# Tuning a minibinder against a glycosyl hydrolase family 32 protein

The target is a bacterial glycosyl hydrolase family 32 C-terminal domain-containing protein.

Target sequence: MPAMPFNQMMTFPCSLHLVTTADGVRLAYRPVREIEAIYKERYCWESQSLEPGKNLLTDISGELFDIAVELEPGTARQFGFNIRNIPIICNWEKKQLSCLDCTASLNTIDGTIRIRILVDRTSIEIFGNDGIVYMPIGTILPHNNRSLSIFTAGGYVSIRHLEVRTLNSIWP

Starting binder: GVKEEIKQILKEEQEEASKSKRRDYLFVRIYEDDDDDDTITVYALLVFRREGESPKEIEKRGKRILKRFLRRR

Predicted complex (target, then binder):
């Protein structure tokens, strides 16, 4: 494997919590608050309708991100992000979150879905519904791609809150 | 208690992860149990496959790295 830089060994730390759900007790993964120390730029939207062909994130580029969204599925069949040319897709018909070759079940809670995505040089970590769904992914992200977009297909989604933070590197 | 239940679940998740369809890497978990706090902190260590390395060899190498991280504290 050519990806031997020191940054490829560890993800962001998480605190672990036992959470009672309708399906029993689950382990939730939540990023530690210390990530706030490396926040840089902040972009925020409230109460937006996202339609097919639209992208709220056209003015944002970067290498490292902390993305948080709370939404209602609306009439869409799919909702997702493209992050440095890697798609993250929520399929509402299948109730499935997917990225690369990884999938997980993702259901609405009280009509909403919450997703948080942490993007590092060699990893994408996806947290569904406050960490009840945790999908960490190792991948080498192309350093020359800084693009970020959000999309929907088959209809609109109602975004209650969307926040994108770019992150500072804390590695020398 | 709650911390022991979390540790047991983590052990089970690591065993399941060793069966992962993702062949390019394996997640190895490092946890930190703060005696003065009710929290357990976990790091997900991504251990990328070296050419010719089996899943068992990846896991063994990751556990060595994990032990090294734990000793540095």
């Amino acid at each position: 494997m050519p990806a031997m830089p020191f940054n490829q060994m560890m993800t962001f730390p998480c605190s672990l919590h036992l959470v009672t759900t309708a399906d029993g007790v689950r382990l939730a993964y939540r990023p530690v608050r210390e990530i706030e120390a490396i926040y840089k730029e902040r972009y925020c939207w409230e109460s937006q309708s996202l339609e097919p062909g639209k992208n709220l994130l056209t003015d944002i580029s970067g290498e490292l991100f902390d993305i948080a969204v709370e939404l209602e599925p609306g009439t869409a069949r799919q909702f997702g992000f493209n992050i440095r040319n890697i798609p993250i897709i929520c399929n509402w018909e299948k109730k499935q979150l997917s990225c690369l070759d990884c999938t997980a079940s993702l259901n609405t809670i009280d009509g909403t879905i919450r997703i948080r995505i942490l993007v590092d040089r060699t990893s994408i970590e996806i947290f569904g519904n406050d960490g009840i769904v945790y999908m960490p992914i190792g991948t080498i992200l192309p350093h020359n791609n800084r693009s970020l977009s959000i999309f929907t297909a088959g209809g609109y989604v109602s975004i209650r809150h969307l926040e994108v933070r770019t992150l500072n590197s804390i590695w020398p | 208690g709650v911390k022991e239940e979390i540790k047991q679940i983590l052990k089970e998740e690591q065993e399941e992860a060793s069966k992962s369809k993702r062949r390019d890497y394996l997640f190895v978990r490092i946890y930190e149990d703060d005696d003065d706090d009710d929290t357990i902190t976990v790091y997900a260590l991504l251990v990328f496959r070296r050419e010719g390395e089996s899943p068992k060899e990846i896991e063994k190498r990751g556990k060595r790295i994990l032990k090294r991280f734990l000793r540095r504290r």

Every structure and binding outcome here is a computational estimate, and none has been measured.

## The first helix and the start of the first strand

For R22->E + Y25->L, the model expects binding to fall. In the starting binder, loop residue R22 grazes target D101, while Y25 on the first strand rests against target I137 and G138 and hydrogen-bonds to the G138 backbone. The new design cannot be placed reliably, but leucine cannot make that bond, and glutamate may repel D101. The starting binder remains the parent sequence.

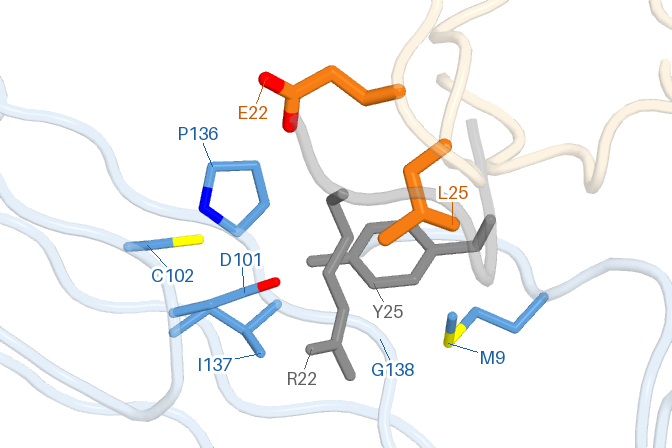
R22->E + Y25->L near target D101, I137 and G138, with old side chains in gray, new ones in orange and target residues in blue. Throughout, dashed lines are the polar contacts of just the one model drawn; the discussion ignores those that don't recur across predictions.

Swapped into the parent sequence, I6->L impairs predicted binding. The isoleucine, on the binder's first helix, sits against three target leucines: L16, L18 and L27. Leucine is similarly greasy, so the difference may be one of shape, though there is no trustworthy pose to check. The swap is dropped.

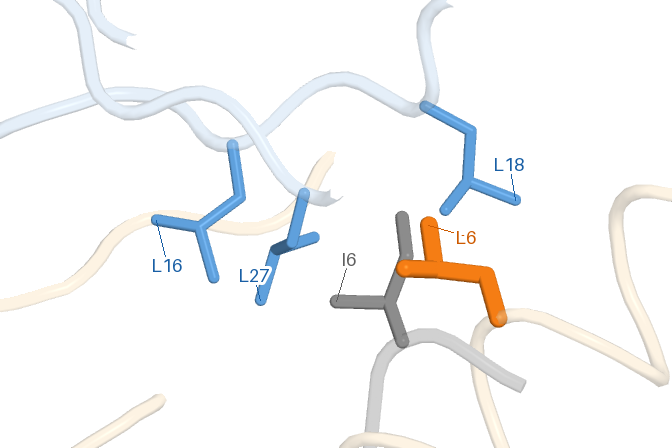
I6->L beside target L16, L18 and L27.

With I9->M, the binder's modelled hold becomes much tighter. Isoleucine at this helix position touches target L27, and methionine reaches R26 as well. Its longer, flexible chain probably follows the edge of the leucine patch better. Elsewhere, binder L66 gains contact with target M10, while binder R29 loses its hydrogen bond to target Y29. This design becomes the parent sequence.

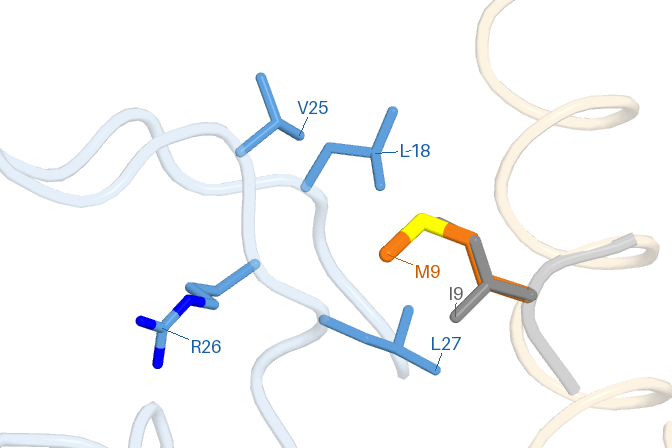
I9->M with target L18, V25, R26 and L27.

## Along the two strands

For I40->W + V42->I + A44->S, the model expects binding to drop sharply. All three lie on the binder's second strand, whose backbone pairs with target L16, C14 and T11. The pairing survives, and tryptophan adds contact with L16. However, position 42 loses its packing against target C14 and Y29, and position 44 loses one of its hydrogen bonds to T11. The added bulk may keep the strand from seating closely. None of the swaps is kept.

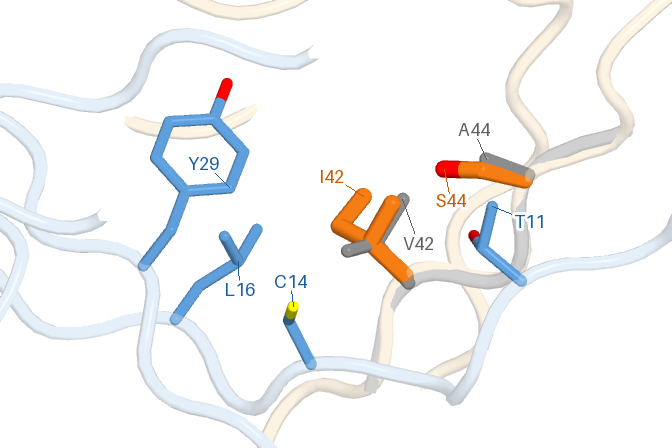
V42->I + A44->S against target T11, C14, L16 and Y29.

Introducing R29->I + L45->F severely weakens predicted binding. In the parent sequence, binder R29 only skims target Y29, Y134 and P136, while binder L45 lies against target Q8, M9 and M10. A rigid ring might fit poorly at 45, but the model finds no reliable pose, so the cause stays open. Both swaps are discarded.

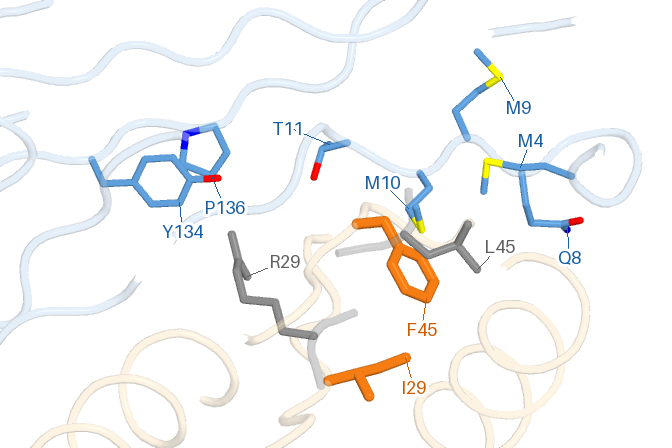
R29->I + L45->F laid onto the parent sequence's pose, near target Q8, M9, M10, Y134 and P136.

Y25->F + L46->F leaves the computed grip far looser. Removing the hydroxyl from binder Y25 removes its hydrogen bond to target G138. At binder position 46, leucine touches target M9, T122 and G138, whereas phenylalanine spreads over T11, S123 and P136 through G138. Binder F27 loses part of that same surface, suggesting that the two rings compete for room. The parent sequence stands.

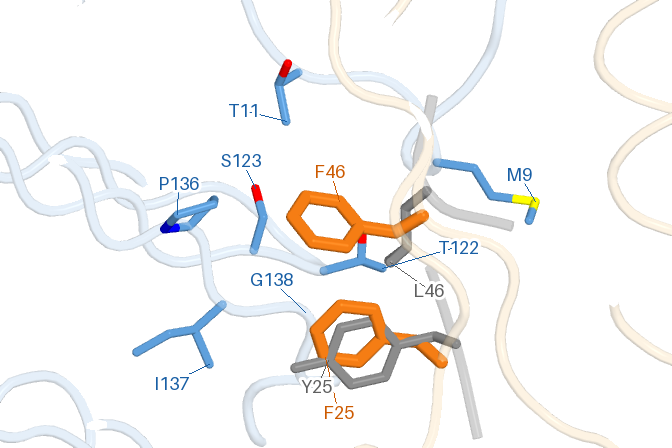
Y25->F + L46->F around target M9, T11, S123 and P136 through G138.

For Y25->H + F27->L, binding is expected to fall steeply. Histidine touches target I137 but lacks the tyrosine's bond to G138. Binder F27 covers target T11, S123 and P136 through G138, and leucine retains only P136. Either the missing bond or the reduced coverage could be responsible, and neither swap goes forward.

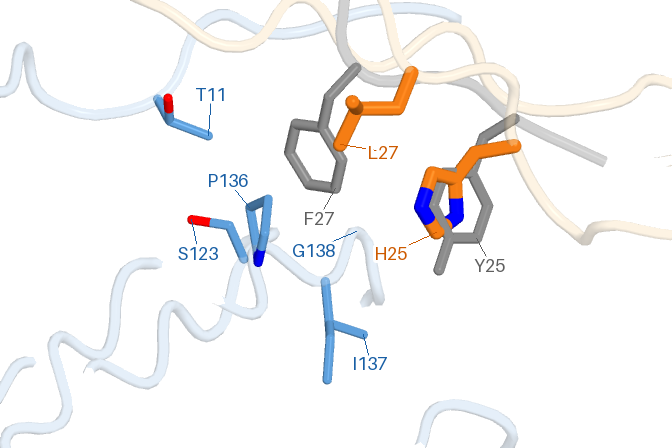
Y25->H + F27->L facing target T11, S123 and P136 through G138.

Swapped into the parent sequence, T39->S + A44->G boosts predicted binding. In the loop before the second strand, threonine only brushes target S15, L16 and H17, while serine settles against H17. Glycine keeps alanine's backbone bonds to target T11, and binder I40 gains packing on target L16. Smaller residues may let the strand lie closer, though the credit cannot be divided. Both join the parent sequence.

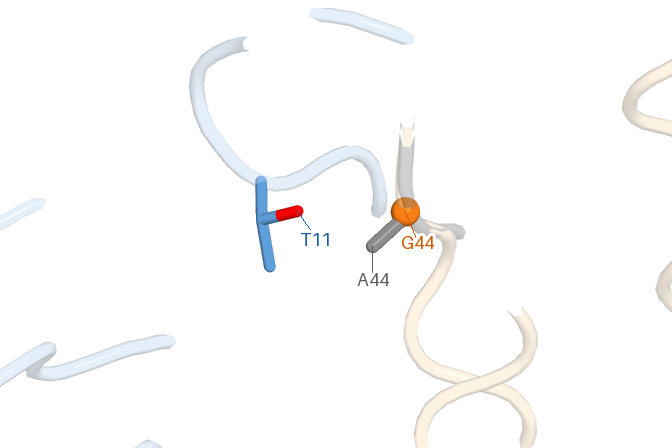
A44->G next to target T11.

## Around target Y29 and P136

With E13->L, the predicted hold is much looser. This glutamate on the first helix hydrogen-bonds to target Y29. Leucine cannot do so and makes only glancing contact with target L27 and Y29. Binder R29 picks up a bond to that tyrosine, apparently without making up the loss. The position seems to need a hydrogen-bonding side chain, and E13 stays.

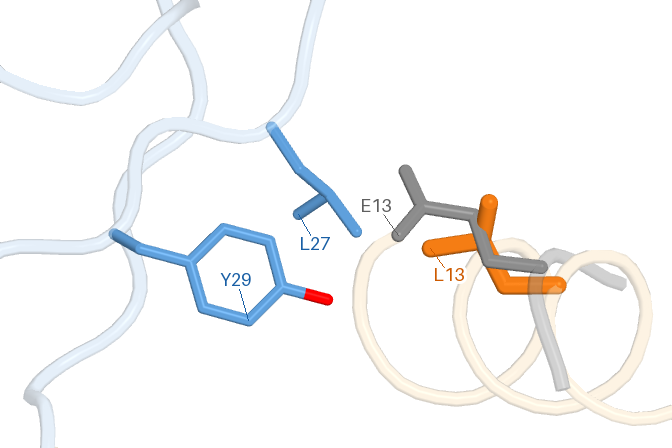
E13->L beside target L27 and Y29.

For F27->K + G44->M, the model predicts a large drop in binding. Lysine hydrogen-bonds to the backbone of target P136 but gives up the ring's contacts with T11, I137 and G138. Methionine keeps glycine's backbone bonds and adds packing against target T11, Y134 and P136. Partly burying a charge, or crowding the strand, may cost more than these contacts return. The design is set aside.

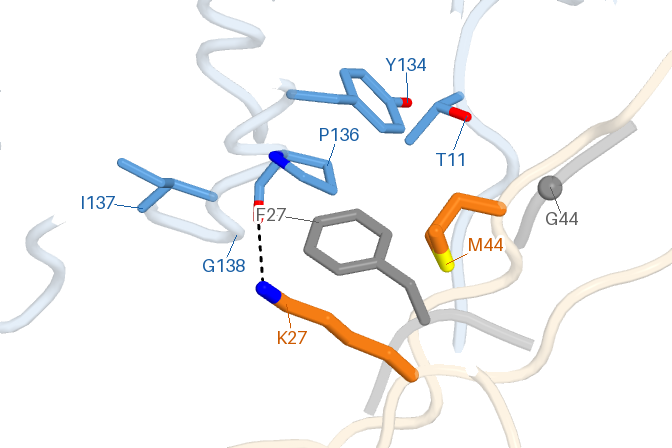
F27->K + G44->M among target T11, Y134 and P136 through G138.

## The leucine patch and the target's N-terminal stretch

Putting I6->L + L45->M into the parent sequence strengthens predicted binding. Binder position 6 keeps target L16, H17 and L18 but lets go of L27, and position 45 touches target M9 and M10 as before. Binder R22 gains a salt bridge to target D101. Since I6->L alone fares worse in the starting binder, flexible M45 may supply the benefit, or leucine may suit a helix that now carries binder M9. Both swaps are carried forward.

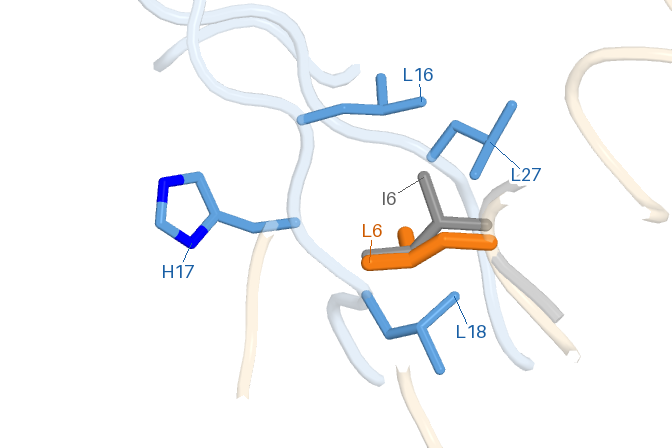
I6->L against target L16, H17, L18 and L27.

F48->Y + R64->K + F69->W makes the modelled grip tighter. Binder F48 touches target G138, whereas tyrosine lies against target M4, F6, N7 and M9 and pairs its backbone with N7. On the second helix, position 64 has no lasting target contact either way, and tryptophan at 69 keeps the contact with target M10. The extended strand pairing is a plausible cause, although no design isolates it. All three enter the parent sequence.

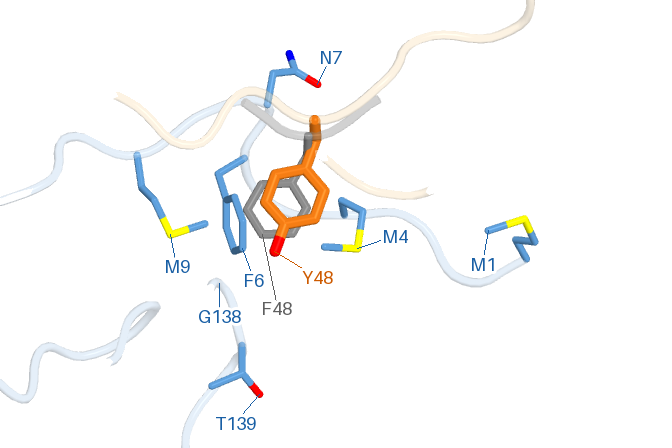
F48->Y with target M4, F6, N7, M9 and G138.

## From target H17 to T11

For S39->L, the model expects much weaker binding. Serine rests on target H17, but leucine finds no stable partner and the binder shifts. Binder L6 leaves target L16 and H17, while binder F27 moves onto target C14, L16 and Y29. A large hydrophobic side chain here seems incompatible with the earlier seating, so serine stays.

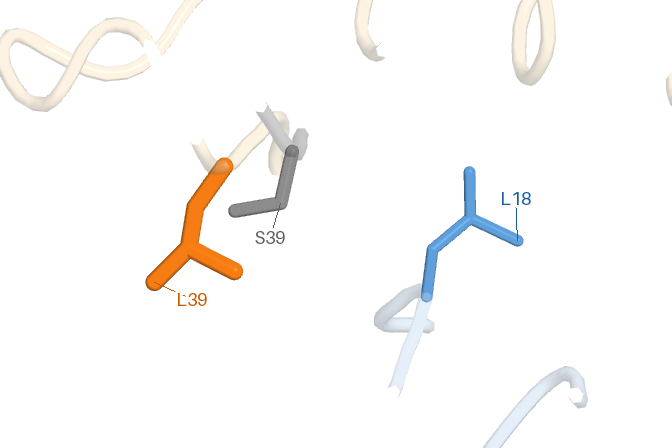
S39->L near target L18, with the old binder laid onto the new pose.

Swapped in together, L6->Y + F27->L + R29->Q greatly impair predicted binding. Tyrosine touches the same target residues as binder L6. Leucine at 27 keeps target P136 but loses T11 and Y134, and glutamine loses the hydrogen bond that arginine now makes to target Y29. These first-strand losses may explain the result, though crowding at position 6 is also possible. The parent sequence is unchanged.

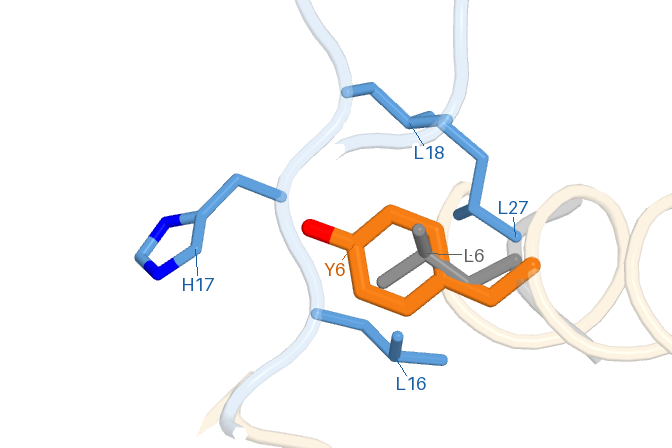
L6->Y beside target L16, H17, L18 and L27.

With G44->P, the computed hold becomes far looser. The modelled backbone still bonds to target T11, and proline adds contact with target Y134. However, binder F27 loses Y134, and binder R22 loses its salt bridge to target D101. Proline restricts the backbone and has no amide hydrogen, which probably suits a paired strand poorly. Glycine stays.

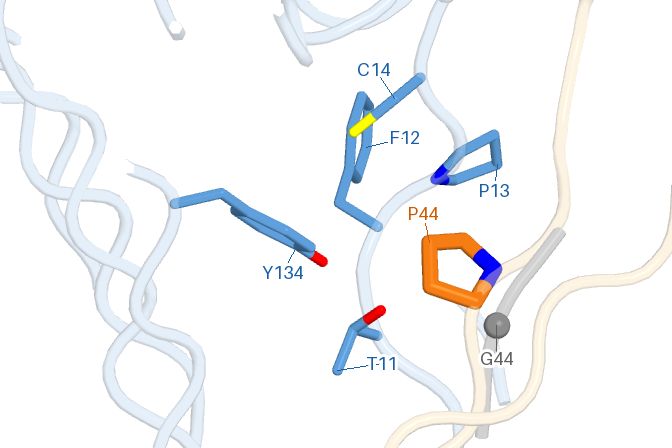
G44->P with target T11, F12, P13, C14 and Y134.

## The whole interface

The best design carries I6->L + I9->M + T39->S + A44->G + L45->M + F48->Y + R64->K + F69->W. It has a confidently modelled interface and is predicted to bind far better than the starting binder.

Final binder: GVKEELKQMLKEEQEEASKSKRRDYLFVRIYEDDDDDDSITVYGMLVYRREGESPKEIEKRGKKILKRWLRRR

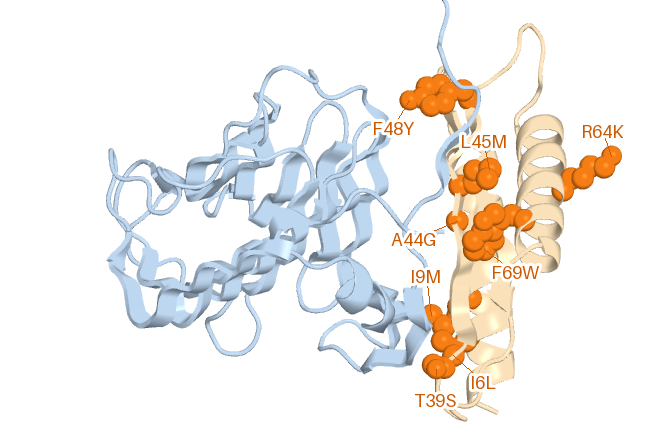
The final complex, with the target in pale blue, the binder in pale orange and side chains that differ from the start as orange spheres.

The predictions favor a binder strand whose positions 40, 42, 44, 46 and 48 pair with the backbone of target L16, C14, T11, M9 and N7. They prefer small residues at 39 and 44, leucine at 46 and tyrosine at 48, although most of that evidence comes from combined swaps. Hydrophobic side chains flank the strand: binder V2, L6, M9 and L10 cover the target's leucine patch, with methionine at 9 the clearest single gain, while binder M45, L66 and W69 gather around target M10.

The model also favors an aromatic ring at binder position 27 over target P136, along with a few well-placed polar groups. Binder E13 and R29 bond to target Y29, binder Y25 to target G138, and binder R22 to target D101.

The clearest things to avoid are leucine at binder positions 13 or 39 and proline at 44, each of which sharply lowers predicted binding by itself. Designs that remove the hydroxyl at 25, replace the ring at 27 or put anything larger than alanine at 44 also consistently fare worse in the model, even when they add new contacts.